Student: Let's take one binder design and follow its edits. The target is a DNA-binding protein, and the binder is a 93-residue minibinder. Here are the two chains.

Target sequence: MIFTNEVKAEMEKKHITKSDLARATGYSYQHIYDLLAGQRRWNEVSIEKVCKVLELEIKVIPKKRGA

Starting binder: SRRRRQERRLRRLSRLLRRVEAQNPNADEPINEDEPNPFGGDISGPGIEDLLDHLDWLVDEGKLAPPGSSEQRRIIQQAQRVRRRLRELLAAA

Predicted structure:
């Protein structure tokens, strides 16, 4: 999943561990582990919380027609 | 080496866990294994680095839990399970 890979890349860049993310979001360690392992689906709440901690911004970019 | 760093980290976390255990006189009491443990999870699949990270989190949660509480006891017991798994993996390596 593209979002999960972006989260992992930002965690690696900023040296943020799964335990750090758990502490910062209020989620349990297992919750974070399962999200990153693909065993739990992301939802609007979990995306927002994690993006806030990692200072990530999600943008929806319309596709251009034909060029 | 990576293994020596992991062993040192486990020793440090084990010392911290003992301090949390000292805050809870019921830390060694049996738990009802049929009750959900909100701090629990699968510990057989994760590798050593993930388990060390998990143990670090559990130690911090144990420090924050009300001393002597059943919540703190559940945290301590999960941390003991993770520590036991870590010892198994490090002995096999």
């Amino acid at each position: 999943m593209i979002f999960t890979n972006e989260v992992k890349a930002e965690m690696e860049k900023k040296h943020i561990t799964k335990s750090d993310l758990a502490r910062a979001t209020g989620y349990s360690y297992q919750h974070i582990y399962d999200l990153l392992a693909g065993q739990r689906r992301w939802n609007e709440v979990s995306i927002e919380k994690v993006c806030k901690v990692l200072e990530l911004e999600i943008k929806v970019i319309p596709k251009k027609r034909g060029a | 080496s990576r293994r020596r760093r992991q062993e040192r980290r486990l020793r440090r976390l084990s010392r911290l866990l003992r301090r949390v255990e000292a805050q809870n006189p019921n830390a060694d009491e049996p738990i009802n294994e049929d009750e959900p443990n909100p701090f629990g999870g699968d510990i057989s699949g994760p590798g050593i680095e993930d388990l060390l990270d998990h143990l670090d989190w559990l130690v911090d949660e144990g420090k924050l839990a009300p001393p002597g509480s059943s919540e703190q006891r559940r945290i301590i017991q999960q941390a003991q399970r993770v520590r036991r798994r870590l010892r198994e993996l490090l002995a096999a390596a």

How does the starting design sit?

Tutor: Its second helix does most of the work, lying against a target surface formed by K18, S19, A22, R23, Y29, Q30 and Y33 in helices and T17, Y27 and S28 in loops. Every structure and every binding effect we discuss is a computer prediction, not a measurement.

On the binder, W57 rests against the target's S19, A22, S28 and Y29. Around it are four acids. D50 forms a salt bridge with K18, makes a backbone hydrogen bond to Y29 and lies against Y33. D53 hydrogen-bonds to T17, S19 and Y29, and to the backbone of K18 and S19. D56 and D60 both form salt bridges with R23. H54 leans on Y29, and P46, in the loop before the helix, covers Y33.

Student: The first mutant has two swaps in that loop region: P to K at position 38 and G to K at position 45. What did the old residues do?

Tutor: P38 only grazes the target's S28, and G45 has no lasting contact. The mutant is predicted to bind more tightly, so both lysines carry forward. K38 still just grazes S28, and K45 reaches nothing steadily. The contacts don't explain the gain, and since the swaps came together, neither can claim it.

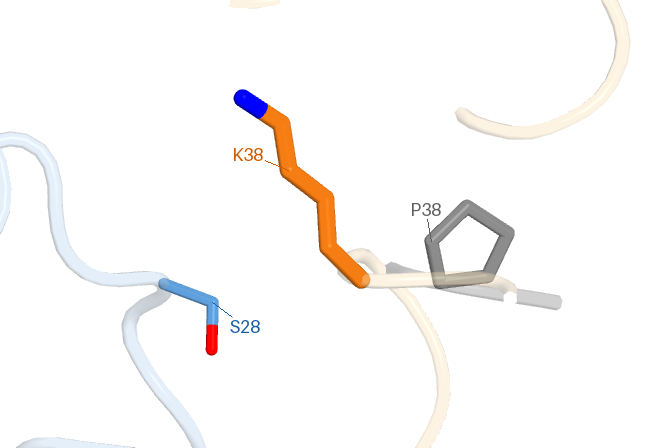
Close-up of P to K at position 38, with the old side chain in gray, the new one in orange and the target's S28 in blue. Each close-up shows one of several predicted models, with close polar atoms joined by dashes; some don't hold up in repeat predictions, and the text doesn't count them.

Student: Now R to E at position 9, in the binder's first helix. Is it anywhere near the target?

Tutor: No, R9 has no lasting contact there. Even so, computed binding goes up, and E9 joins the two lysines in the best design so far. E9 doesn't touch the target either. The swap reverses a charge away from the interface, but the contacts give no reason for the improvement.

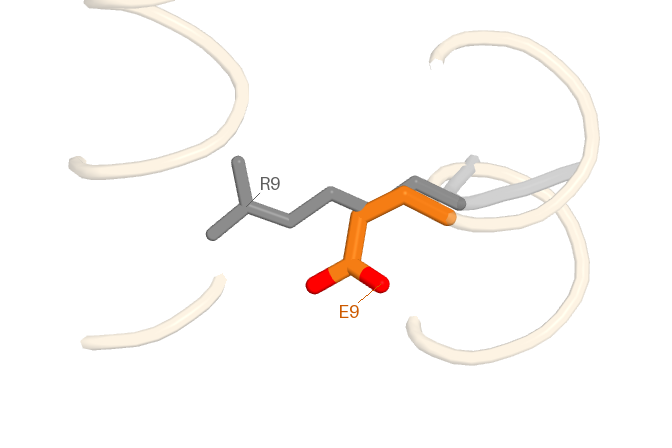
Close-up of R to E at position 9, where no target residue is close enough to be drawn.

Student: Next is D to N at position 42, in the loop. The two side chains are nearly the same size, so does it matter?

Tutor: D42 sits at the edge of the interface, just brushing the target's Q30. The mutant is expected to be a much weaker binder, so D42 stays. N42 loses even that light touch, while the binder's S44 gains a backbone hydrogen bond to Y33. The swap removes a negative charge, which may matter here, but such a small contact change doesn't account for so large a drop.

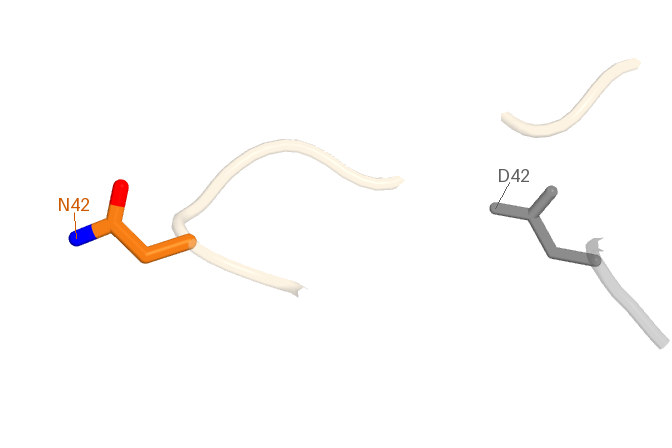
Close-up of D to N at position 42, with the old binder laid onto the new pose and no target residue close enough to be drawn.

Student: The next mutant pairs N to D at position 26 with P to L at position 46. P46 covers Y33, but what about N26?

Tutor: N26 is in a loop and makes no lasting contact. Together, the swaps are predicted to reduce affinity sharply, and neither is kept. L46 still lies against the target's Y33, and D26 touches nothing steadily, but the binder's D50 no longer rests against Y33. That lost contact may be part of the cost, though we can't tell which swap is responsible.

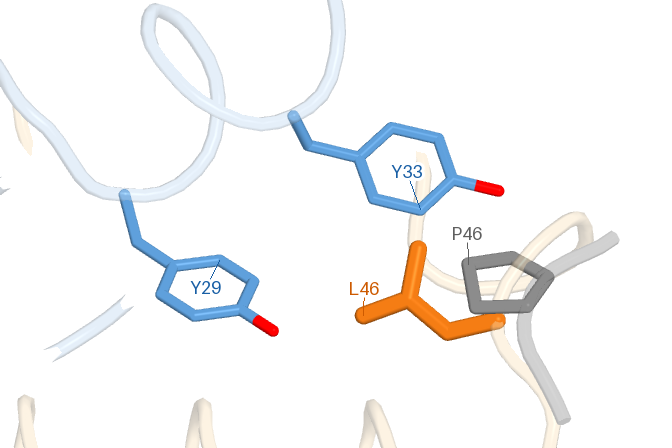
Close-up of P to L at position 46, with the target's Y29 and Y33.

Student: What about W to D at position 57? That tryptophan touches S19, A22, S28 and Y29.

Tutor: The mutant is predicted to bind far more weakly, and W57 remains. The model can't place this mutant on the target with confidence, so there are no new contacts to read. The likely reason is that a small, charged side chain can't replace the broad aromatic surface that W57 lays over those residues.

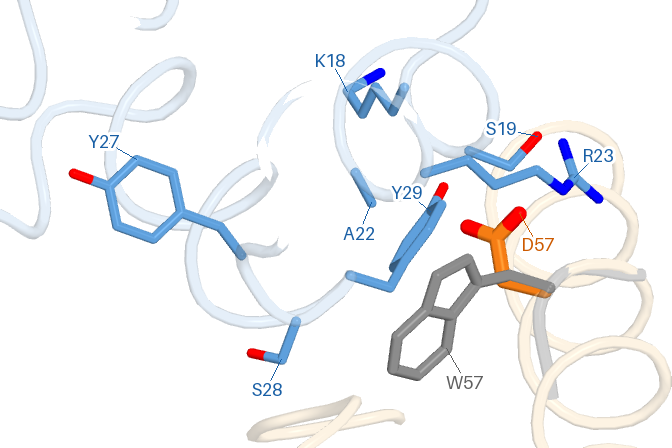
Close-up of W to D at position 57, laid onto the earlier design's pose, with the target's K18, S19, A22, R23, Y27, S28 and Y29.

Student: Then Q to R at position 80, in the third helix?

Tutor: Q80 has no lasting contact with the target. The swap leaves predicted binding about the same, so it isn't carried forward. R80 doesn't reach the target either, which fits the lack of effect.

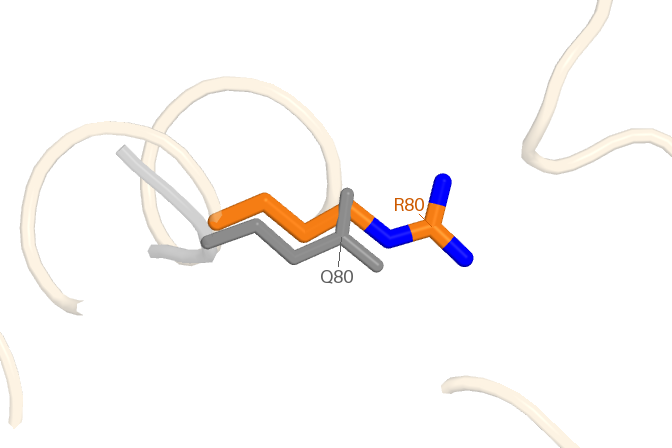
Close-up of Q to R at position 80, where no target residue is close enough to be drawn.

Student: Back in the second helix, D to Q at position 56. D56 has the salt bridge with R23. Could glutamine stand in?

Tutor: Glutamine is polar but uncharged. Computed binding goes down by a large margin, and D56 is retained. Q56 makes no steady contact, so the salt bridge is gone. Losing the negative charge opposite the target's positive R23 is the likely reason.

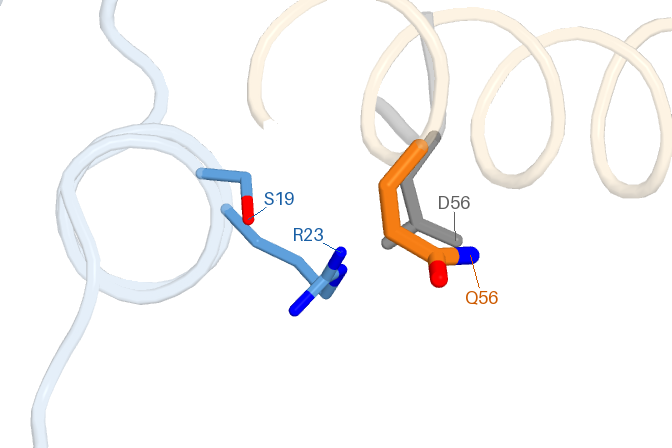
Close-up of D to Q at position 56, with the target's S19 and R23.

Student: The next mutant has D to A at position 50 and D to E at position 60. So one acid is removed and the other is lengthened?

Tutor: Yes. D50 bridges to K18, bonds to Y29 through its backbone and lies against Y33, while D60 bridges to R23. The double mutant is a much poorer predicted binder, and both aspartates stay. Its placement is too uncertain to read contacts from. Alanine can't form D50's salt bridge with K18, which may contribute, but E60 came along too, so the loss can't be pinned on either swap.

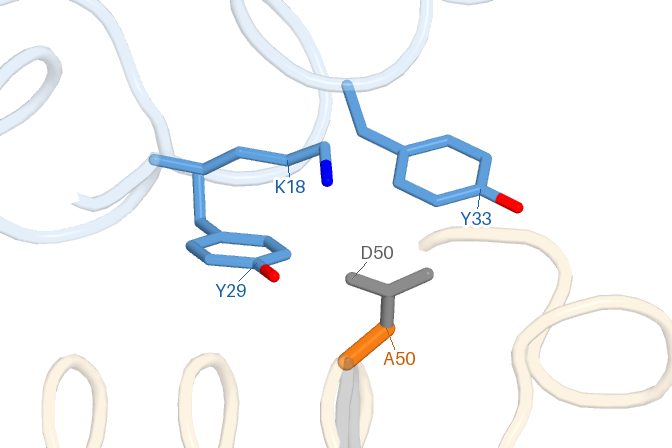
Close-up of D to A at position 50, laid onto the earlier design's pose, with the target's K18, Y29 and Y33.

Student: And D to R at position 53? D53 has that whole set of hydrogen bonds to T17, K18, S19 and Y29.

Tutor: This single swap is expected to reduce affinity greatly, so D53 stays. Again the model gives no dependable pose. A likely reason is charge: arginine puts a long, positive side chain where a short, negative one sat close to the target's K18.

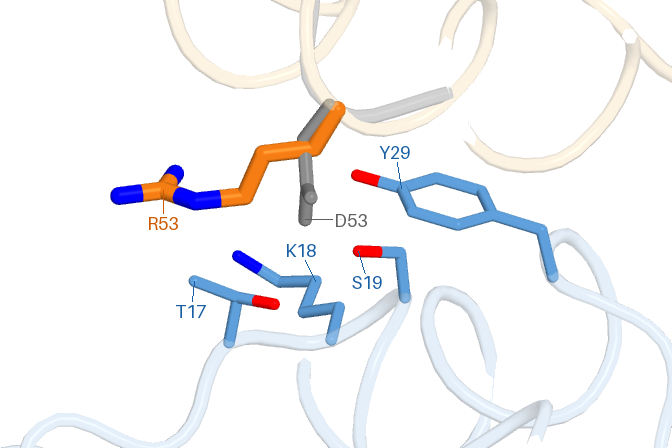
Close-up of D to R at position 53, laid onto the earlier design's pose, with the target's T17, K18, S19 and Y29.

Student: Position 56 again, now D to Y. Could an aromatic ring make up for the lost salt bridge with R23?

Tutor: Not according to the prediction: the mutant is expected to be a far weaker binder, and D56 stays. Y56 only skims the target's S19 and R23. As with glutamine, the negative charge facing R23 is missing, and the ring gains little in return.

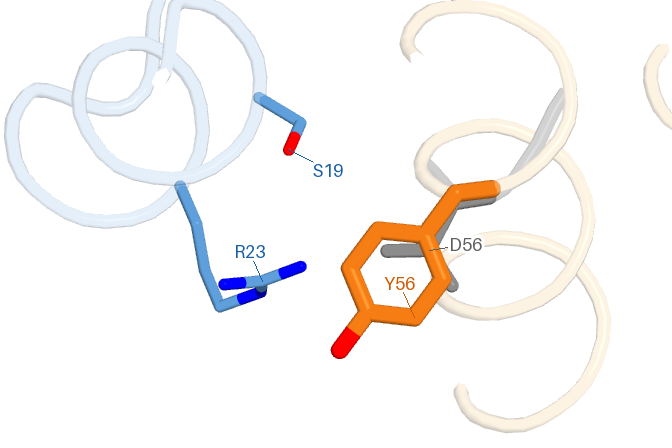
Close-up of D to Y at position 56, with the target's S19 and R23.

Student: Now D to F at position 42 together with D to H at position 53. Both replace an acid with a ring.

Tutor: D42 brushes Q30, and D53 holds its network of hydrogen bonds. With both replaced, the mutant is predicted to bind much more weakly, and neither swap is kept. No pose is reliable enough to show what F42 or H53 would touch. Both swaps remove an acidic side chain, which may be the trouble, but this mutant can't divide the blame.

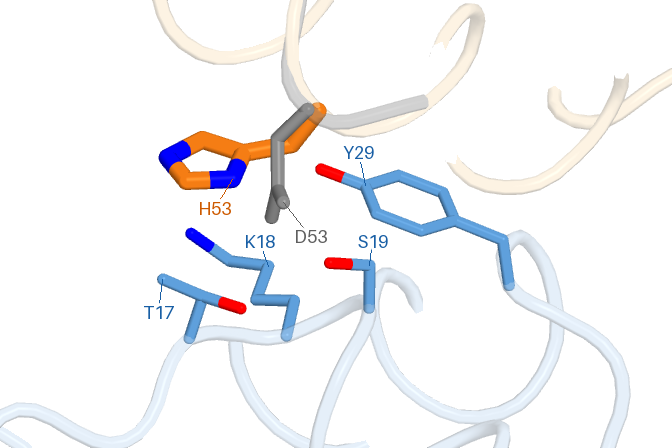
Close-up of D to H at position 53, laid onto the earlier design's pose, with the target's T17, K18, S19 and Y29.

Student: Let's return to one of the added lysines: K to A at position 38. It only grazes S28, so is it needed?

Tutor: The mutant is a poorer predicted binder, by a clear but not drastic margin, so K38 stays. A38 grazes S28 just as lightly, so the contacts don't explain the loss. It does suggest that K38 is useful in the best design so far, although it doesn't compare lysine with the original proline.

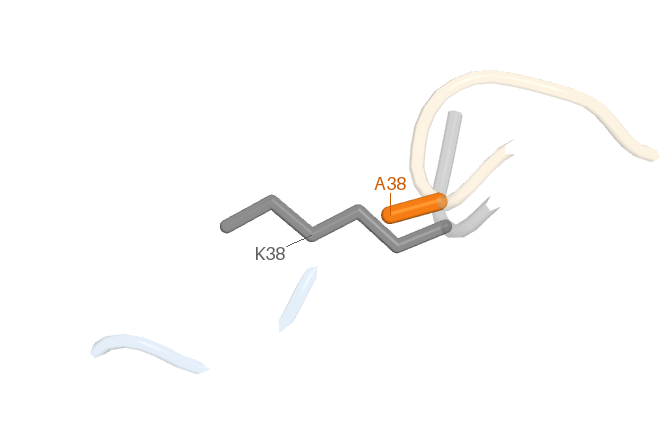
Close-up of K to A at position 38, where no target residue is close enough to be drawn.

Student: Position 56 once more, D to K. Now a positive side chain would face the target's R23.

Tutor: Computed binding goes down, though less severely than with glutamine or tyrosine, and D56 holds its place. K56 just touches S19. The binder's E61 picks up a salt bridge with R23, while D53 loses its hydrogen bond to Y29. Lysine can't pair with a positive arginine, so losing D56's negative charge again looks costly, even with E61 bridging to R23.

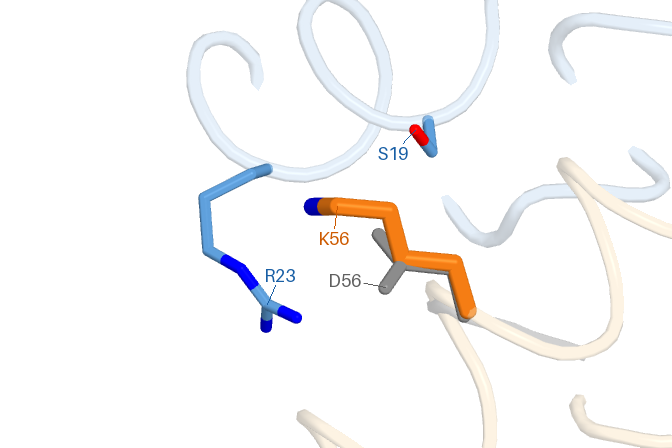
Close-up of D to K at position 56, with the target's S19 and R23.

Student: Next, D to N at position 50 with D to E at position 60. Asparagine is closer to aspartate than alanine was.

Tutor: It's close in size but has no charge. The old contacts are the same: D50 with K18, Y29 and Y33, and D60 with R23. The double mutant is expected to be a much weaker binder, so both aspartates stay. The pose is again unreliable. A missing negative charge opposite K18 would fit both this result and the alanine one, but E60 is present in both, so its share remains unknown.

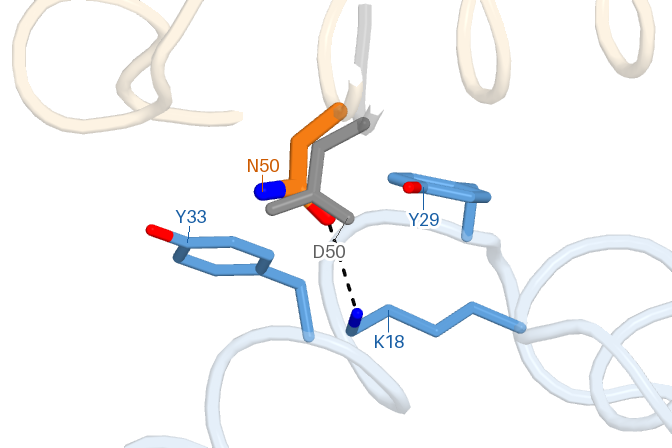
Close-up of D to N at position 50, with the target's K18, Y29 and Y33.

Student: And D to M at position 56, trading the salt bridge with R23 for a greasy, flexible side chain?

Tutor: That mutant is predicted to bind more weakly, a plain loss rather than a drastic one, and D56 is kept. M56 makes only slight contact with S19 and R23. The same inference holds: without a negative charge, nothing at this position pairs with R23.

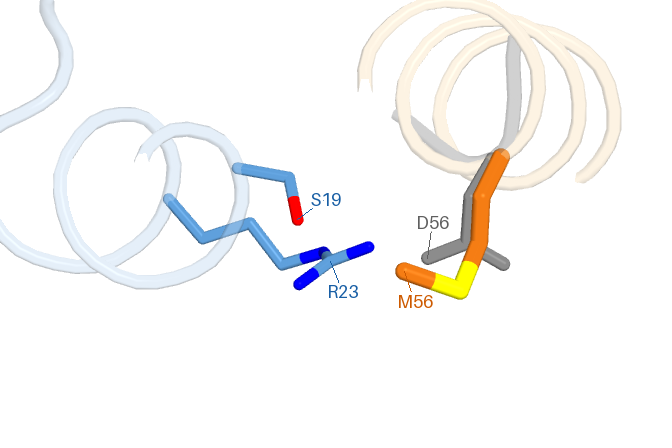
Close-up of D to M at position 56, with the target's S19 and R23.

Student: What about methionine in the loop instead, P to M at position 46? P46 lies against Y33.

Tutor: This swap is predicted to enhance affinity, and M46 enters the best design so far. M46 lies against both Y29 and Y33. The binder's D42 gains a backbone hydrogen bond to Q30, while D53 gives up its hydrogen bond to T17. The likely reason is the wider nonpolar contact with two tyrosines; L46, in its double mutant, reached only Y33.

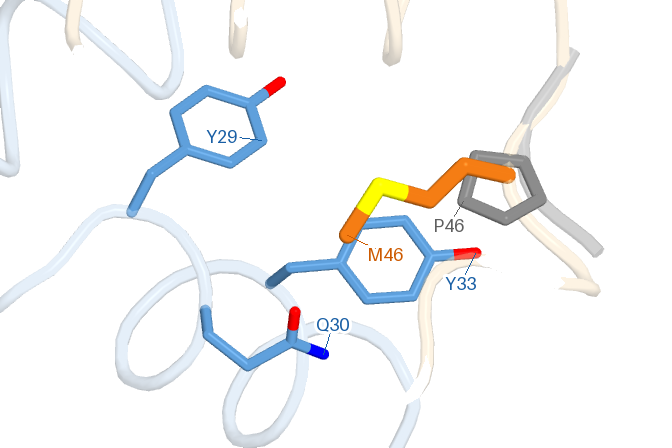
Close-up of P to M at position 46, with the target's Y29, Q30 and Y33.

Student: So which design comes out on top?

Tutor: The one carrying K38, K45, E9 and M46, which is predicted to bind far more tightly than the start.

Final binder: SRRRRQERELRRLSRLLRRVEAQNPNADEPINEDEPNKFGGDISKMGIEDLLDHLDWLVDEGKLAPPGSSEQRRIIQQAQRVRRRLRELLAAA

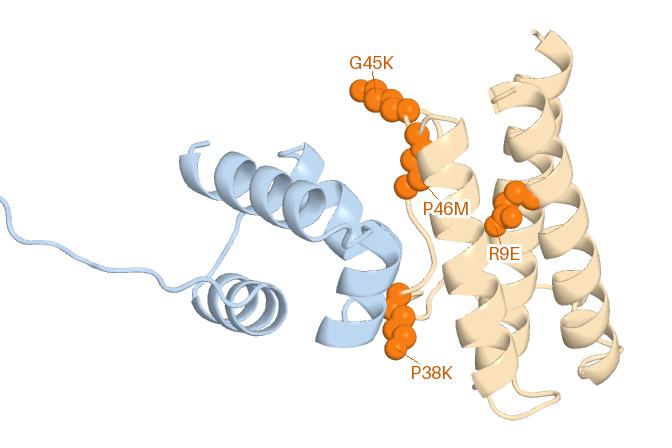
The whole final complex, with the target in pale blue, the binder in pale orange and the side chains that differ from the start as orange spheres.

Student: What does this target want from a binder, then?

Tutor: The predictions favor an acidic second helix built around one large aromatic. Position 56 is the clearest case: glutamine, tyrosine, lysine and methionine all lose the salt bridge with R23, and all are predicted to be weaker. Keep aspartate there. Keep it at 53 as well, where arginine alone does great harm; histidine was tried only alongside a swap at 42. Aspartate is also the safe choice at 50 and 60, facing K18 and R23, but those two were always changed together, so their separate worth is unknown. At 57, keep the tryptophan over S19, A22, S28 and Y29, and avoid a small charged residue.

In the loop, position 46 favors a nonpolar side chain that can cover both Y29 and Y33. Methionine does this; leucine fared badly, but only in company with D26. Position 42 favors aspartate over even the similar asparagine, for reasons the contacts leave mostly open. Lysine at 38 is favored over alanine, and glutamate at 9 over arginine, again without a contact to explain either. The lesson there is that a swap outside the main contacts can still shift the prediction, or, as at position 80, do nothing at all.